# Designing an antibody Fv against a DUF2218 protein

Our target is a DUF2218 domain-containing protein from Roseobacteraceae.

Target sequence: MFTSTAKFTTQRASGYLQQLCKHFAHKIEVQFDATSGLITFPFGQCVLAAEDGVLEFTVSGETQADLTQTRRVIASHFERFAFREHPKLDWQPVVSA

Starting Fv, numbered sequentially along each chain: VH: EVQLQQSGPELVRPGASMKISCKASGYTFTDYDMNWVKQSHGKNLEWIGLIYPLSGYTSYNQKFKGKATLTVDKSSSTAYMELLSLTSEDSAVYYCARLRYPSRGGEEGLYWGQGTTLTVSS VL: QAVVTQESALTTSPGETVTLTCRSSTGADEDSPYLNWVQEKPDHLFTGLIGGTSNRAPGVPARFSGSLIGDKAALTITGAQTEDEAIYFCALVDVFDWVFGGGTKLTVL

Co-folded model of the target and the binder:
């Protein structure tokens, strides 16, 4: 299993978390509240945390290609929702379990 | 610039199989899903399915499971859709299409191939 | 499964403002991030006009705008032109599935 993490500082961390989770909840399994979220894709998983003005993403996949797909989907949707802040997610190096 | 170039029109007999190609250029092929759409007589559009070229992940509209098979050739940046056991109801125009993700600046939209007309004649 | 409903046909005149609507069974607020408008002109010419409810694709004329009106998505053409005669599809377009409306035939007389 492969994982990667990114953080983004914003006063709207909880807002973006809930917006992302609501977007996917119509199509796939999602659990969330104002500070935490879990999105379960067919190809991977994303854990979200919104605390102290920081939105943290932890994505995972069984293969590197699955991780890349999960990361792409999350990043593109977040960048779209937060476009006025010009977000640039800085993903940490991929960790293999 | 993004371009999706599809193979030309086809005339096939009932019961045959047929493969339509979609060659992508102007972007990194493995970064985006490739989608396929059927347009039947009139204006009816139906999503057939998608493939993510990097992982090989596919998702199909239930209506087209067993009818359509999506594959890619990453080395040629080409997506393929194979249609099986053709009948006259498969006569339609077929498109490949790509979502504009990831996009910044609030711009979004779809890129469309030019369409491939399939005629199944008895 | 989501259902997307559009007017079957509308008629307008050059210079007029016309609004096409789109309702999804899951609701406009929840669908807004993946709601798209697509134009089909004669000979199967498809152009993606708008994504994310209101974001114009590059090169799309400014007379095309997207919005939410109540529980519906709307495509508004401000100052319709004769070349705007086309079929307009509303679609929910996501990484898992796409759902199209039946399309609205716009006639510009």
């Amino acid at each position: 299993m492969f994982t990667s993490t990114a953080k983004f500082t914003t006063q709207r961390a909880s807002g973006y978390l809930q917006q992302l989770c609501k977007h996917f909840a119509h199509k796939i399994e999602v659990q969330f509240d104002a500070t935490s979220g879990l999105i379960t894709f067919p190809f991977g998983q994303c854990v979200l945390a919104a605390e102290d003005g920081v939105l943290e993403f932890t994505v995972s996949g069984e293969t590197q290609a699955d991780l890349t797909q999960t990361r792409r989907v999350i990043a593109s949707h977040f960048e779209r929702f937060a476009f006025r802040e010009h977000p640039k997610l800085d993903w940490q190096p991929v960790v293999s379990a | 610039e993004v371009q999706l170039q599809q193979s030309g029109p086809e005339l096939v007999r009932p019961g045959a199989s047929m493969k339509i190609s979609c060659k992508a250029s102007g972007y990194t092929f493995t970064d985006y899903d490739m989608n396929w759409v059927k347009q039947s007589h009139g204006k009816n559009l139906e999503w057939i399915g998608l493939i993510y070229p990097l992982s090989g992940y596919t998702s199909y509209n239930q209506k087209f499971k067993g009818k359509a098979t999506l594959t890619v050739d990453k080395s040629s940046s080409t997506a393929y859709m194979e249609l099986l056991s053709l009948t006259s109801e498969d006569s339609a125009v077929y498109y490949c299409a790509r979502l504009r993700y990831p996009s910044r600046g609030g711009e979004e939209g779809l890129y469309w191939g030019q369409g491939t007309t399939l005629t199944v004649s008895s | 499964q989501a259902v997307v409903t559009q007017e079957s046909a509308l008629t307008t005149s050059p210079g007029e403002t016309v609004t096409l609507t789109c309702r999804s069974s899951t609701g406009a607020d929840e669908d807004s991030p993946y709601l798209n408008w697509v134009q089909e002109k004669p000979d199967h010419l498809f152009t993606g006009l708008i994504g994310g409810t209101s974001n114009r694709a590059p090169g799309v004329p400014a007379r095309f705008s997207g919005s939410l009106i109540g529980d519906k998505a709307a495509l508004t053409i401000t100052g319709a032109q004769t070349e705007d005669e086309a079929i307009y599809f509303c679609a929910l377009v996501d990484v898992f599935d796409w759902v199209f409306g039946g399309g609205t035939k716009l006639t510009v007389l």

Every structure and binding effect here is computed with a model rather than measured.

## Candidate 1

We begin with VH Ser55Asn/Glu108Asp and VL Tyr34Phe, and predicted affinity rises. In CDR-H2, VH Asn55 hydrogen-bonds to target Asp66, where serine bonded to Gln69. In CDR-H3, VH Asp108 keeps the salt bridge to target Arg80. In CDR-L1, tyrosine rested against target His23, while VL Phe34 also reaches His77, Arg80 and Phe81. We cannot divide the credit here, and all three mutations carry forward.

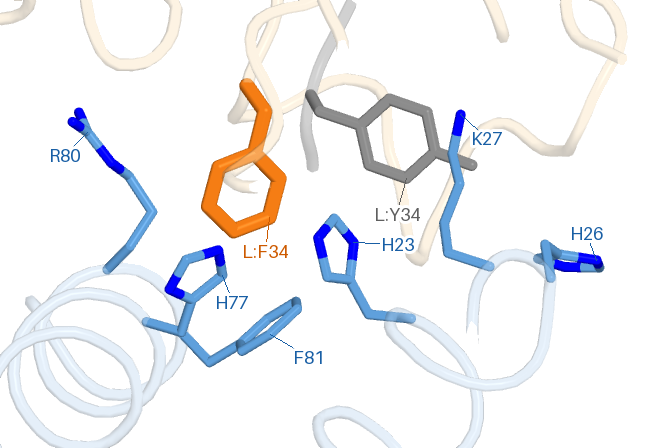
VL Tyr34Phe near target His23, His77, Arg80 and Phe81, with the old side chain gray, the new orange and the target blue. Only one of the repeated predictions is pictured each time, with dashes for its possible hydrogen bonds; some don't hold up in repeat predictions, and the text doesn't count them.

## Candidate 2

With VH Tyr57Leu/Asp108Asn and VL Phe34Ile, predicted affinity falls sharply. These remove the ring against target Pro42 and Phe43, the charge paired with Arg80, and the ring beside His23 and Phe81. No reliable complex emerges, so any of those losses could matter.

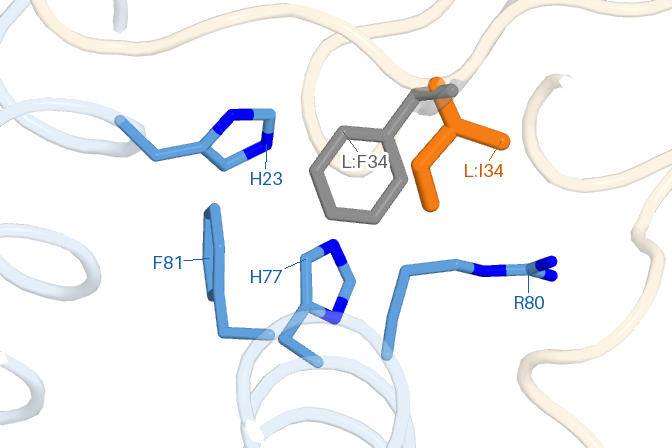
VL Phe34Ile laid onto the earlier pose, beside target His23, His77, Arg80 and Phe81.

## Candidate 3

VL Asp31Ser/Phe34Gln/Asp97Ala ranks worse than the best design so far. The Fv sits differently: VL Ser31 hydrogen-bonds to target Arg80, where aspartate bonded to His23. VL Gln34 gives up the aromatic packing and only grazes target Gln19 and Lys22, while VL Ala97 loses the salt bridge to target Lys27.

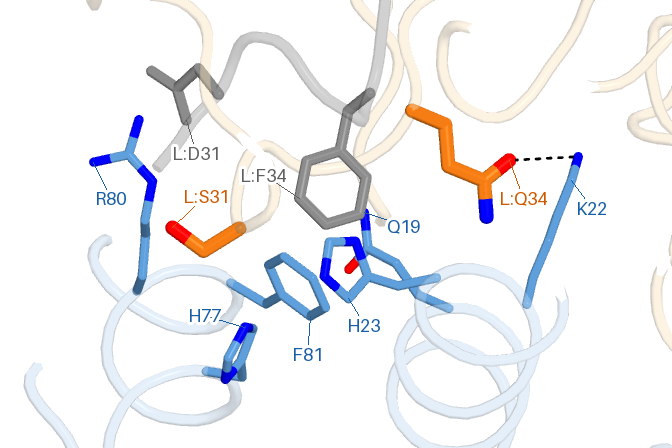
VL Asp31Ser/Phe34Gln near target Gln19, Lys22, His23 and Arg80, with the old binder laid onto the new pose.

## Candidate 4

Now take VH Tyr101Glu, in CDR-H3: predicted affinity increases. Tyrosine lay against target Ser76; glutamate hydrogen-bonds to it and forms a salt bridge with Arg72. That pairing plausibly offsets the bonds to Arg72 that VH Thr30 and Asp31 lose. We keep the glutamate.

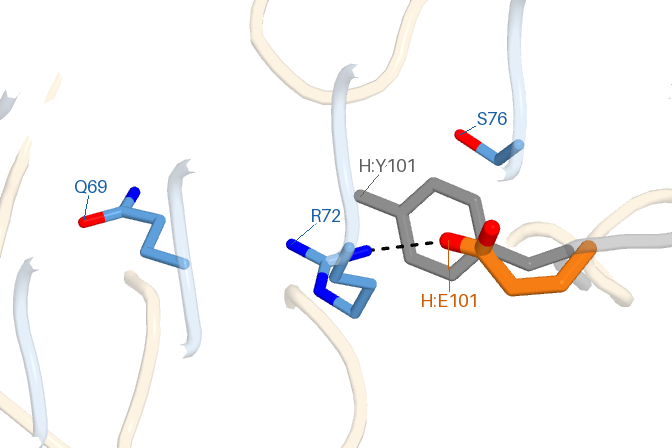
VH Tyr101Glu with target Gln69, Arg72 and Ser76.

## Candidate 5

VL Asp29Glu/Val95Leu/Phe96Asn is far inferior by the score. VL Asp29 had little contact, but in CDR-L3, VL Val95 touched target Val73, and VL Phe96 met target Phe24 and Phe41. Putting a polar amide against those rings is a likely cost, though we have no trustworthy structure to check.

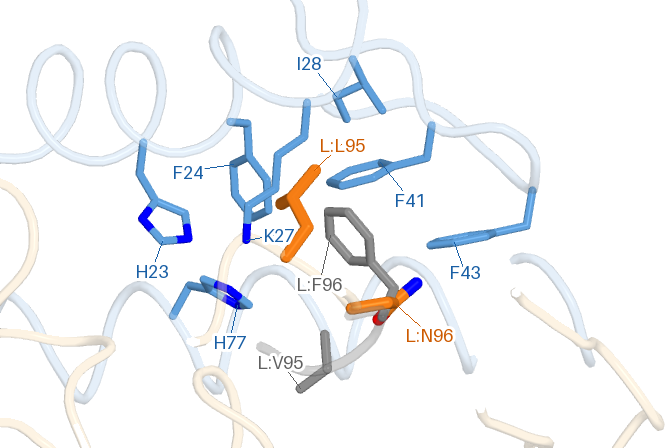
VL Val95Leu/Phe96Asn on the earlier pose, near target Phe24, Phe41 and His77.

## Candidate 6

For VH Asn55Ser/Tyr57His with VL Phe34Tyr, predicted affinity decreases steeply. The hydrogen bond to target Asp66 passes from VH position 55 to VH His57, which lacks tyrosine's contact with target Pro42. VL Tyr34 keeps the same partners, but neighbouring VL Glu30 and Asp31 let go of target His23. Several small losses may be adding up.

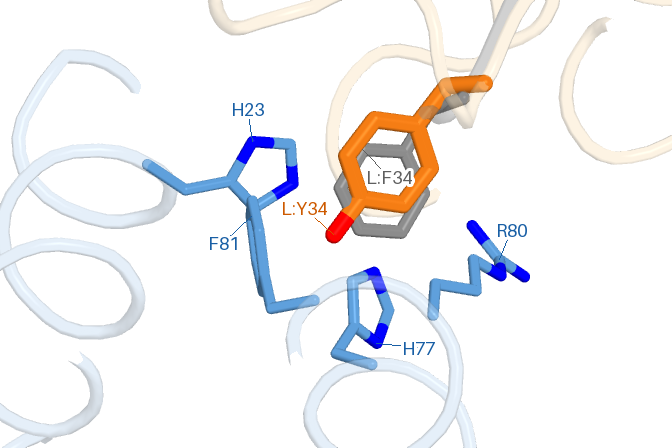
VL Phe34Tyr among target His23, His77, Arg80 and Phe81.

## Candidate 7

Next, VH Tyr52Arg with VL Phe34Tyr/Asp94Glu ranks much worse. VH Tyr52 leaned on target Gln69, while VL Asp94 hydrogen-bonded to target His23 and His77 and paired with Lys27. A longer acid might strain that network, but the Fv cannot be placed reliably and the cause stays open.

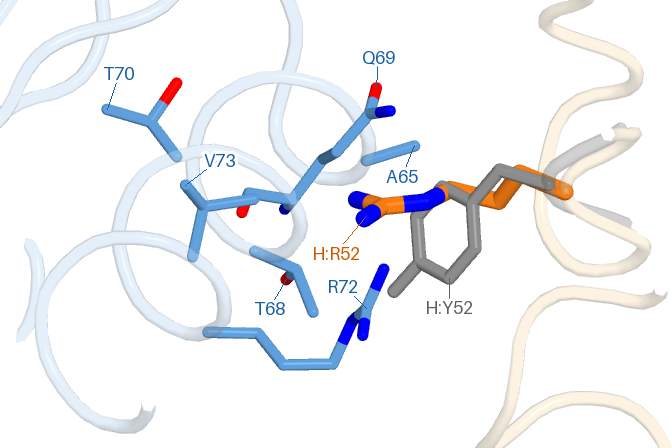
VH Tyr52Arg overlaid on the earlier pose, near target Gln69 and Arg72.

## Candidate 8

Combine VH Tyr57Thr with VL Asn55Leu/Asp94Tyr, and predicted affinity falls a long way. VL Asn55, in CDR-L2, had no stable contact. With no dependable pose, suspicion rests on losing the ring against target Pro42 and Phe43 and the acid linking His23, Lys27 and His77.

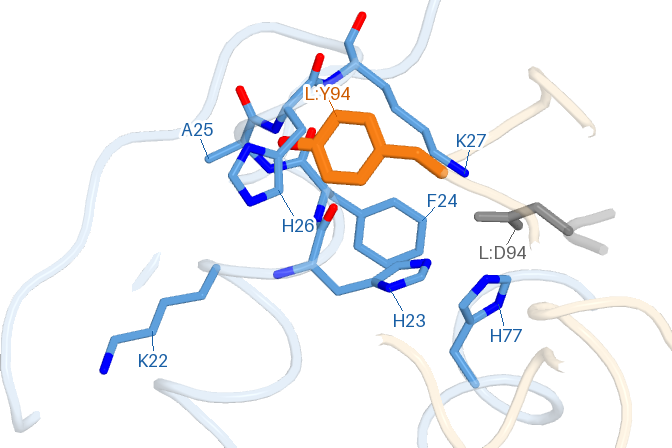
VL Asp94Tyr on the earlier pose, beside target His23, Lys27 and His77.

## Candidate 9

VL Pro33Glu ranks far worse. Proline nestled against target Arg80 and Phe81, and without it the binding mode becomes uncertain. An acid near arginine may sound attractive, but proline's compact ring and its restraint on CDR-L1 probably matter more.

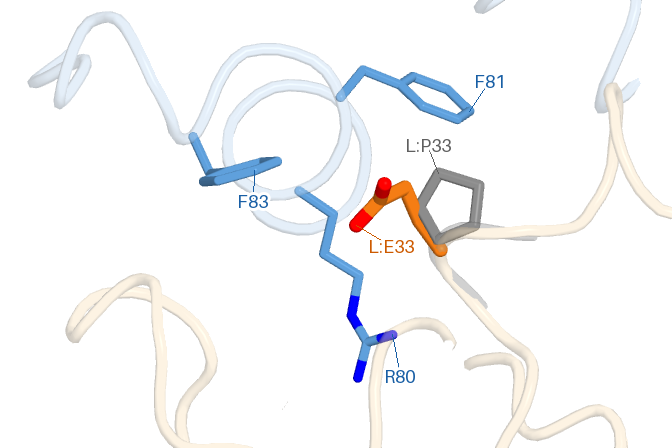
VL Pro33Glu with target Arg80, Phe81 and Phe83.

## Candidate 10

What about VH Tyr52Arg alone? Predicted affinity decreases greatly. The ring against target Gln69 is gone, and no convincing arrangement replaces it. One possible reason is that the new positive charge sits too near target Arg72.

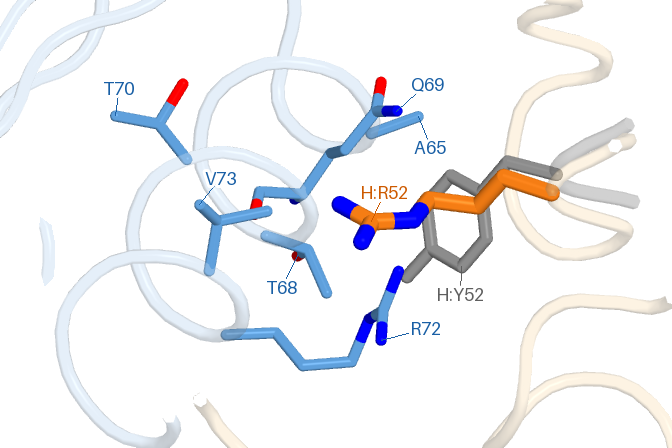
VH Tyr52Arg placed on the earlier pose, with target Gln69, Arg72 and Val73.

## Candidate 11

On its own, VH Tyr57Thr is much inferior by the score. Tyrosine covered target Pro42, Phe43 and Gln69. The new geometry is unresolved, but a short, branched threonine presumably cannot span that largely nonpolar patch.

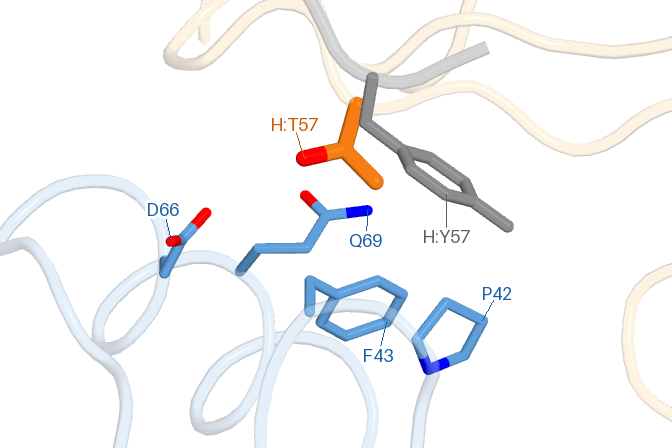
VH Tyr57Thr with target Pro42, Phe43, Asp66 and Gln69.

## Candidate 12

Predicted affinity falls steeply with VH Leu54Tyr. Both side chains touch target Ala65 and Thr68, so the direct contacts explain little. Elsewhere, VH Asp31, Asn55 and Tyr57 lose contacts with target Arg72, Asp66 and Pro42, respectively. The bulkier ring may be pushing its neighbours out of place.

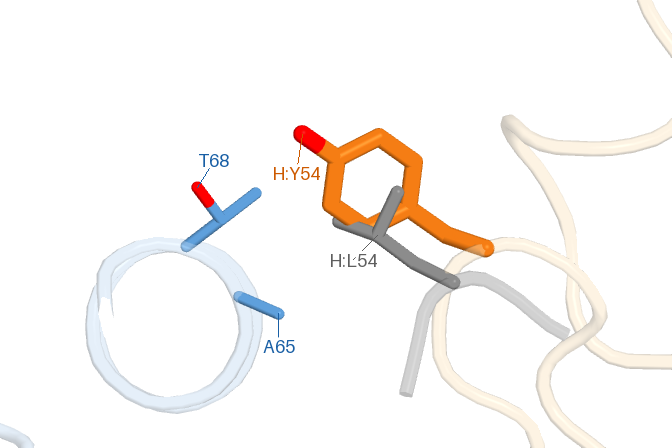
VH Leu54Tyr beside target Ala65 and Thr68.

## Candidate 13

VH Pro102Gly together with VL Phe34Tyr/Asp94Tyr ranks far worse. Glycine loses proline's contact with target Arg80. VL Tyr94 merely rests on target His23, where aspartate bonded to His23, Lys27 and His77. VL Tyr34 gains a hydrogen bond to target His23, and VH Glu107 a salt bridge to target Arg80, but these apparently do not compensate.

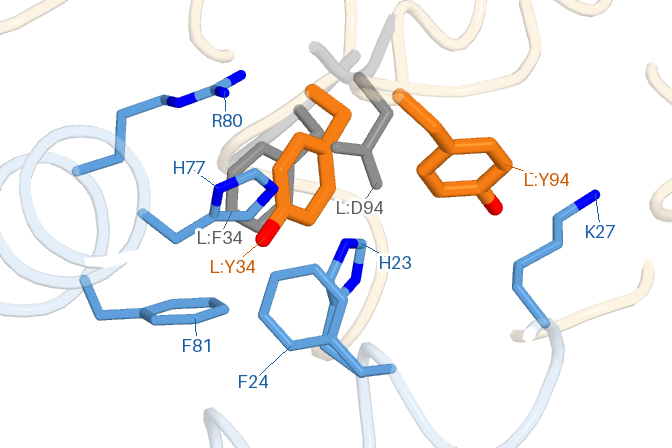
VL Phe34Tyr/Asp94Tyr near target His23, Lys27, His77 and Arg80.

## Candidate 14

With VH Asp33Arg/Leu54Met and VL Glu30Asn, predicted affinity decreases. The charge reversal in CDR-H1 removes a salt bridge to target Arg72, a plausible cost. VH Met54 preserves leucine's contacts, while VL Asn30 only brushes target Lys22 and His23, where glutamate sat closely.

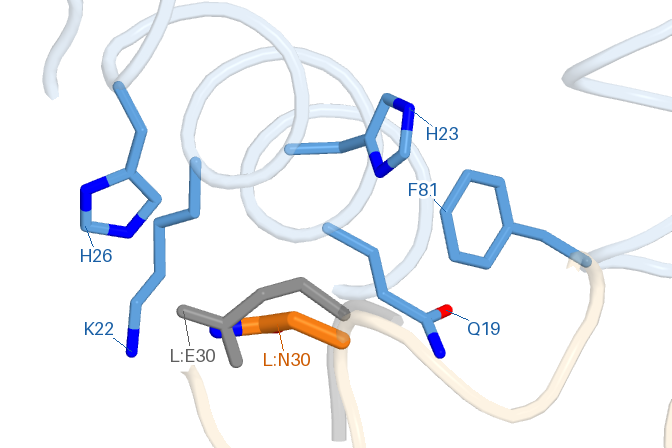
VL Glu30Asn with target Lys22, His23 and Phe81.

## Candidate 15

VH Asp33Tyr plus VL Val95Trp/Asp97Gln proves far inferior by the score. We remove the acids paired with target Arg72 and Lys27, and put a large ring where valine met target Val73. Without a credible pose, we cannot separate lost charge from crowding.

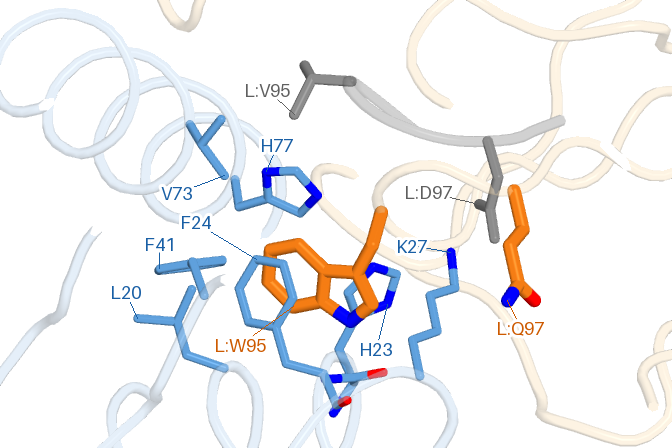
VL Val95Trp/Asp97Gln laid onto the earlier pose, near target Lys27, Val73 and His77.

## Candidate 16

Here is VL Phe34Tyr by itself, and it ranks worse. The ring still meets target His23, His77 and Phe81, but both it and VH Pro102 lose contact with target Arg80. The added hydroxyl seems to fit poorly, suggesting that phenylalanine contributed to our first candidate's gain.

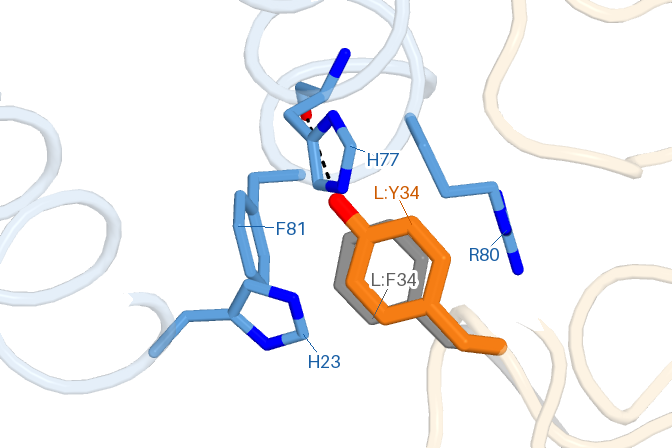
VL Phe34Tyr beside target His23, His77, Arg80 and Phe81.

## Candidate 17

With VL Phe34Ile alone, predicted affinity falls sharply. Phenylalanine lay among target His23, His77, Arg80 and Phe81; isoleucine yields no well-defined complex. Being hydrophobic is apparently not enough, and this site seems to want a flat ring.

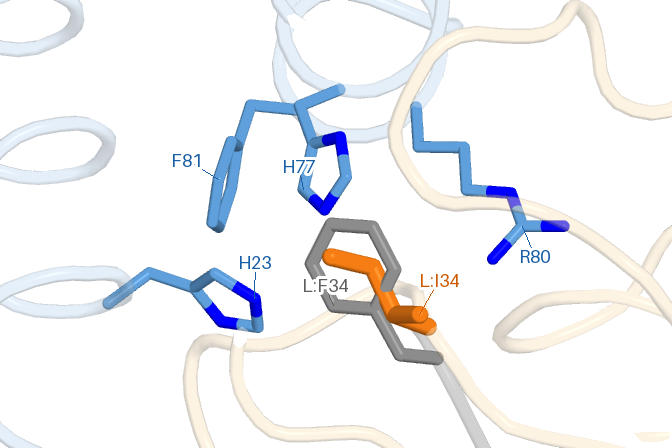
VL Phe34Ile on the earlier pose, among target His23, His77, Arg80 and Phe81.

## Candidate 18

With VH Tyr52Met, predicted affinity rises sharply. Methionine keeps tyrosine's contact with target Gln69 and adds Phe43. VH Thr30 and Asp31 regain bonds to target Arg72, and VH Asp33 hydrogen-bonds to target Gln69, although VH Asn55 and Tyr57 each lose an interaction there. A flexible, uncharged side chain may settle in where tyrosine is too rigid and arginine brings unwelcome charge. We keep it.

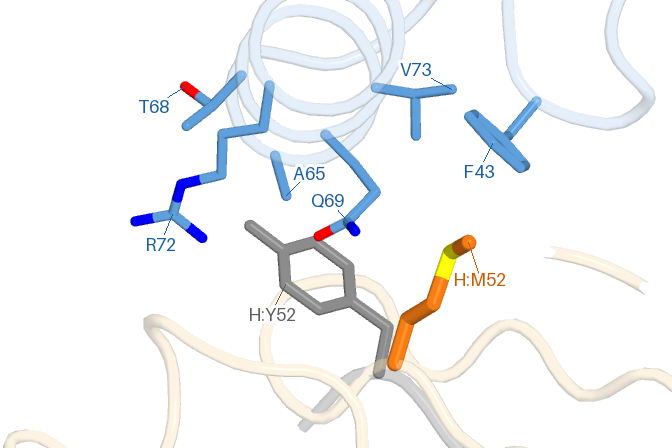
VH Tyr52Met with target Phe43, Gln69 and Arg72.

## What this target wants

The best design overall is candidate 18, carrying VH Tyr52Met/Ser55Asn/Tyr101Glu/Glu108Asp and VL Tyr34Phe. It ranks far better than the start, and its interface is confidently predicted.

Final sequence: VH: EVQLQQSGPELVRPGASMKISCKASGYTFTDYDMNWVKQSHGKNLEWIGLIMPLNGYTSYNQKFKGKATLTVDKSSSTAYMELLSLTSEDSAVYYCARLREPSRGGEDGLYWGQGTTLTVSS VL: QAVVTQESALTTSPGETVTLTCRSSTGADEDSPFLNWVQEKPDHLFTGLIGGTSNRAPGVPARFSGSLIGDKAALTITGAQTEDEAIYFCALVDVFDWVFGGGTKLTVL

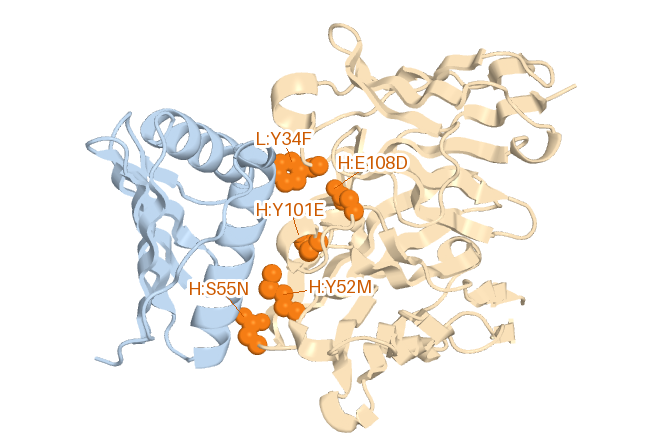
The final complex, target pale blue and binder pale orange, with side chains that differ from the start as orange spheres.

The predictions favor closely fitted packing. In VH, that means flexible Met52 against target Phe43 and Gln69, aliphatic Leu54 against Ala65 and Thr68, and aromatic Tyr57 against Pro42 and Phe43. In VL, it means Pro33 and the plain ring of Phe34 around target Arg80 and Phe81. Single mutations support each choice.

They also favor acids facing the target's basic residues: VH Asp31 at Arg72, VH Asp108 at Arg80, and VL Asp94 at Lys27 and the nearby histidines. VH Asp33 and Asn55 supply hydrogen bonds, and VL Phe96 covers target Ile28, Phe41 and Phe43. Those roles rest on modelled contacts and combined mutations. VH Glu101 helps when introduced alone, though its contacts do not persist in the final model.

Finally, the predictions argue against arginine at VH 52, a bulky ring at VH 54, a small side chain at VH 57, glutamate at VL 33, and either a hydroxyl or loss of the ring at VL 34.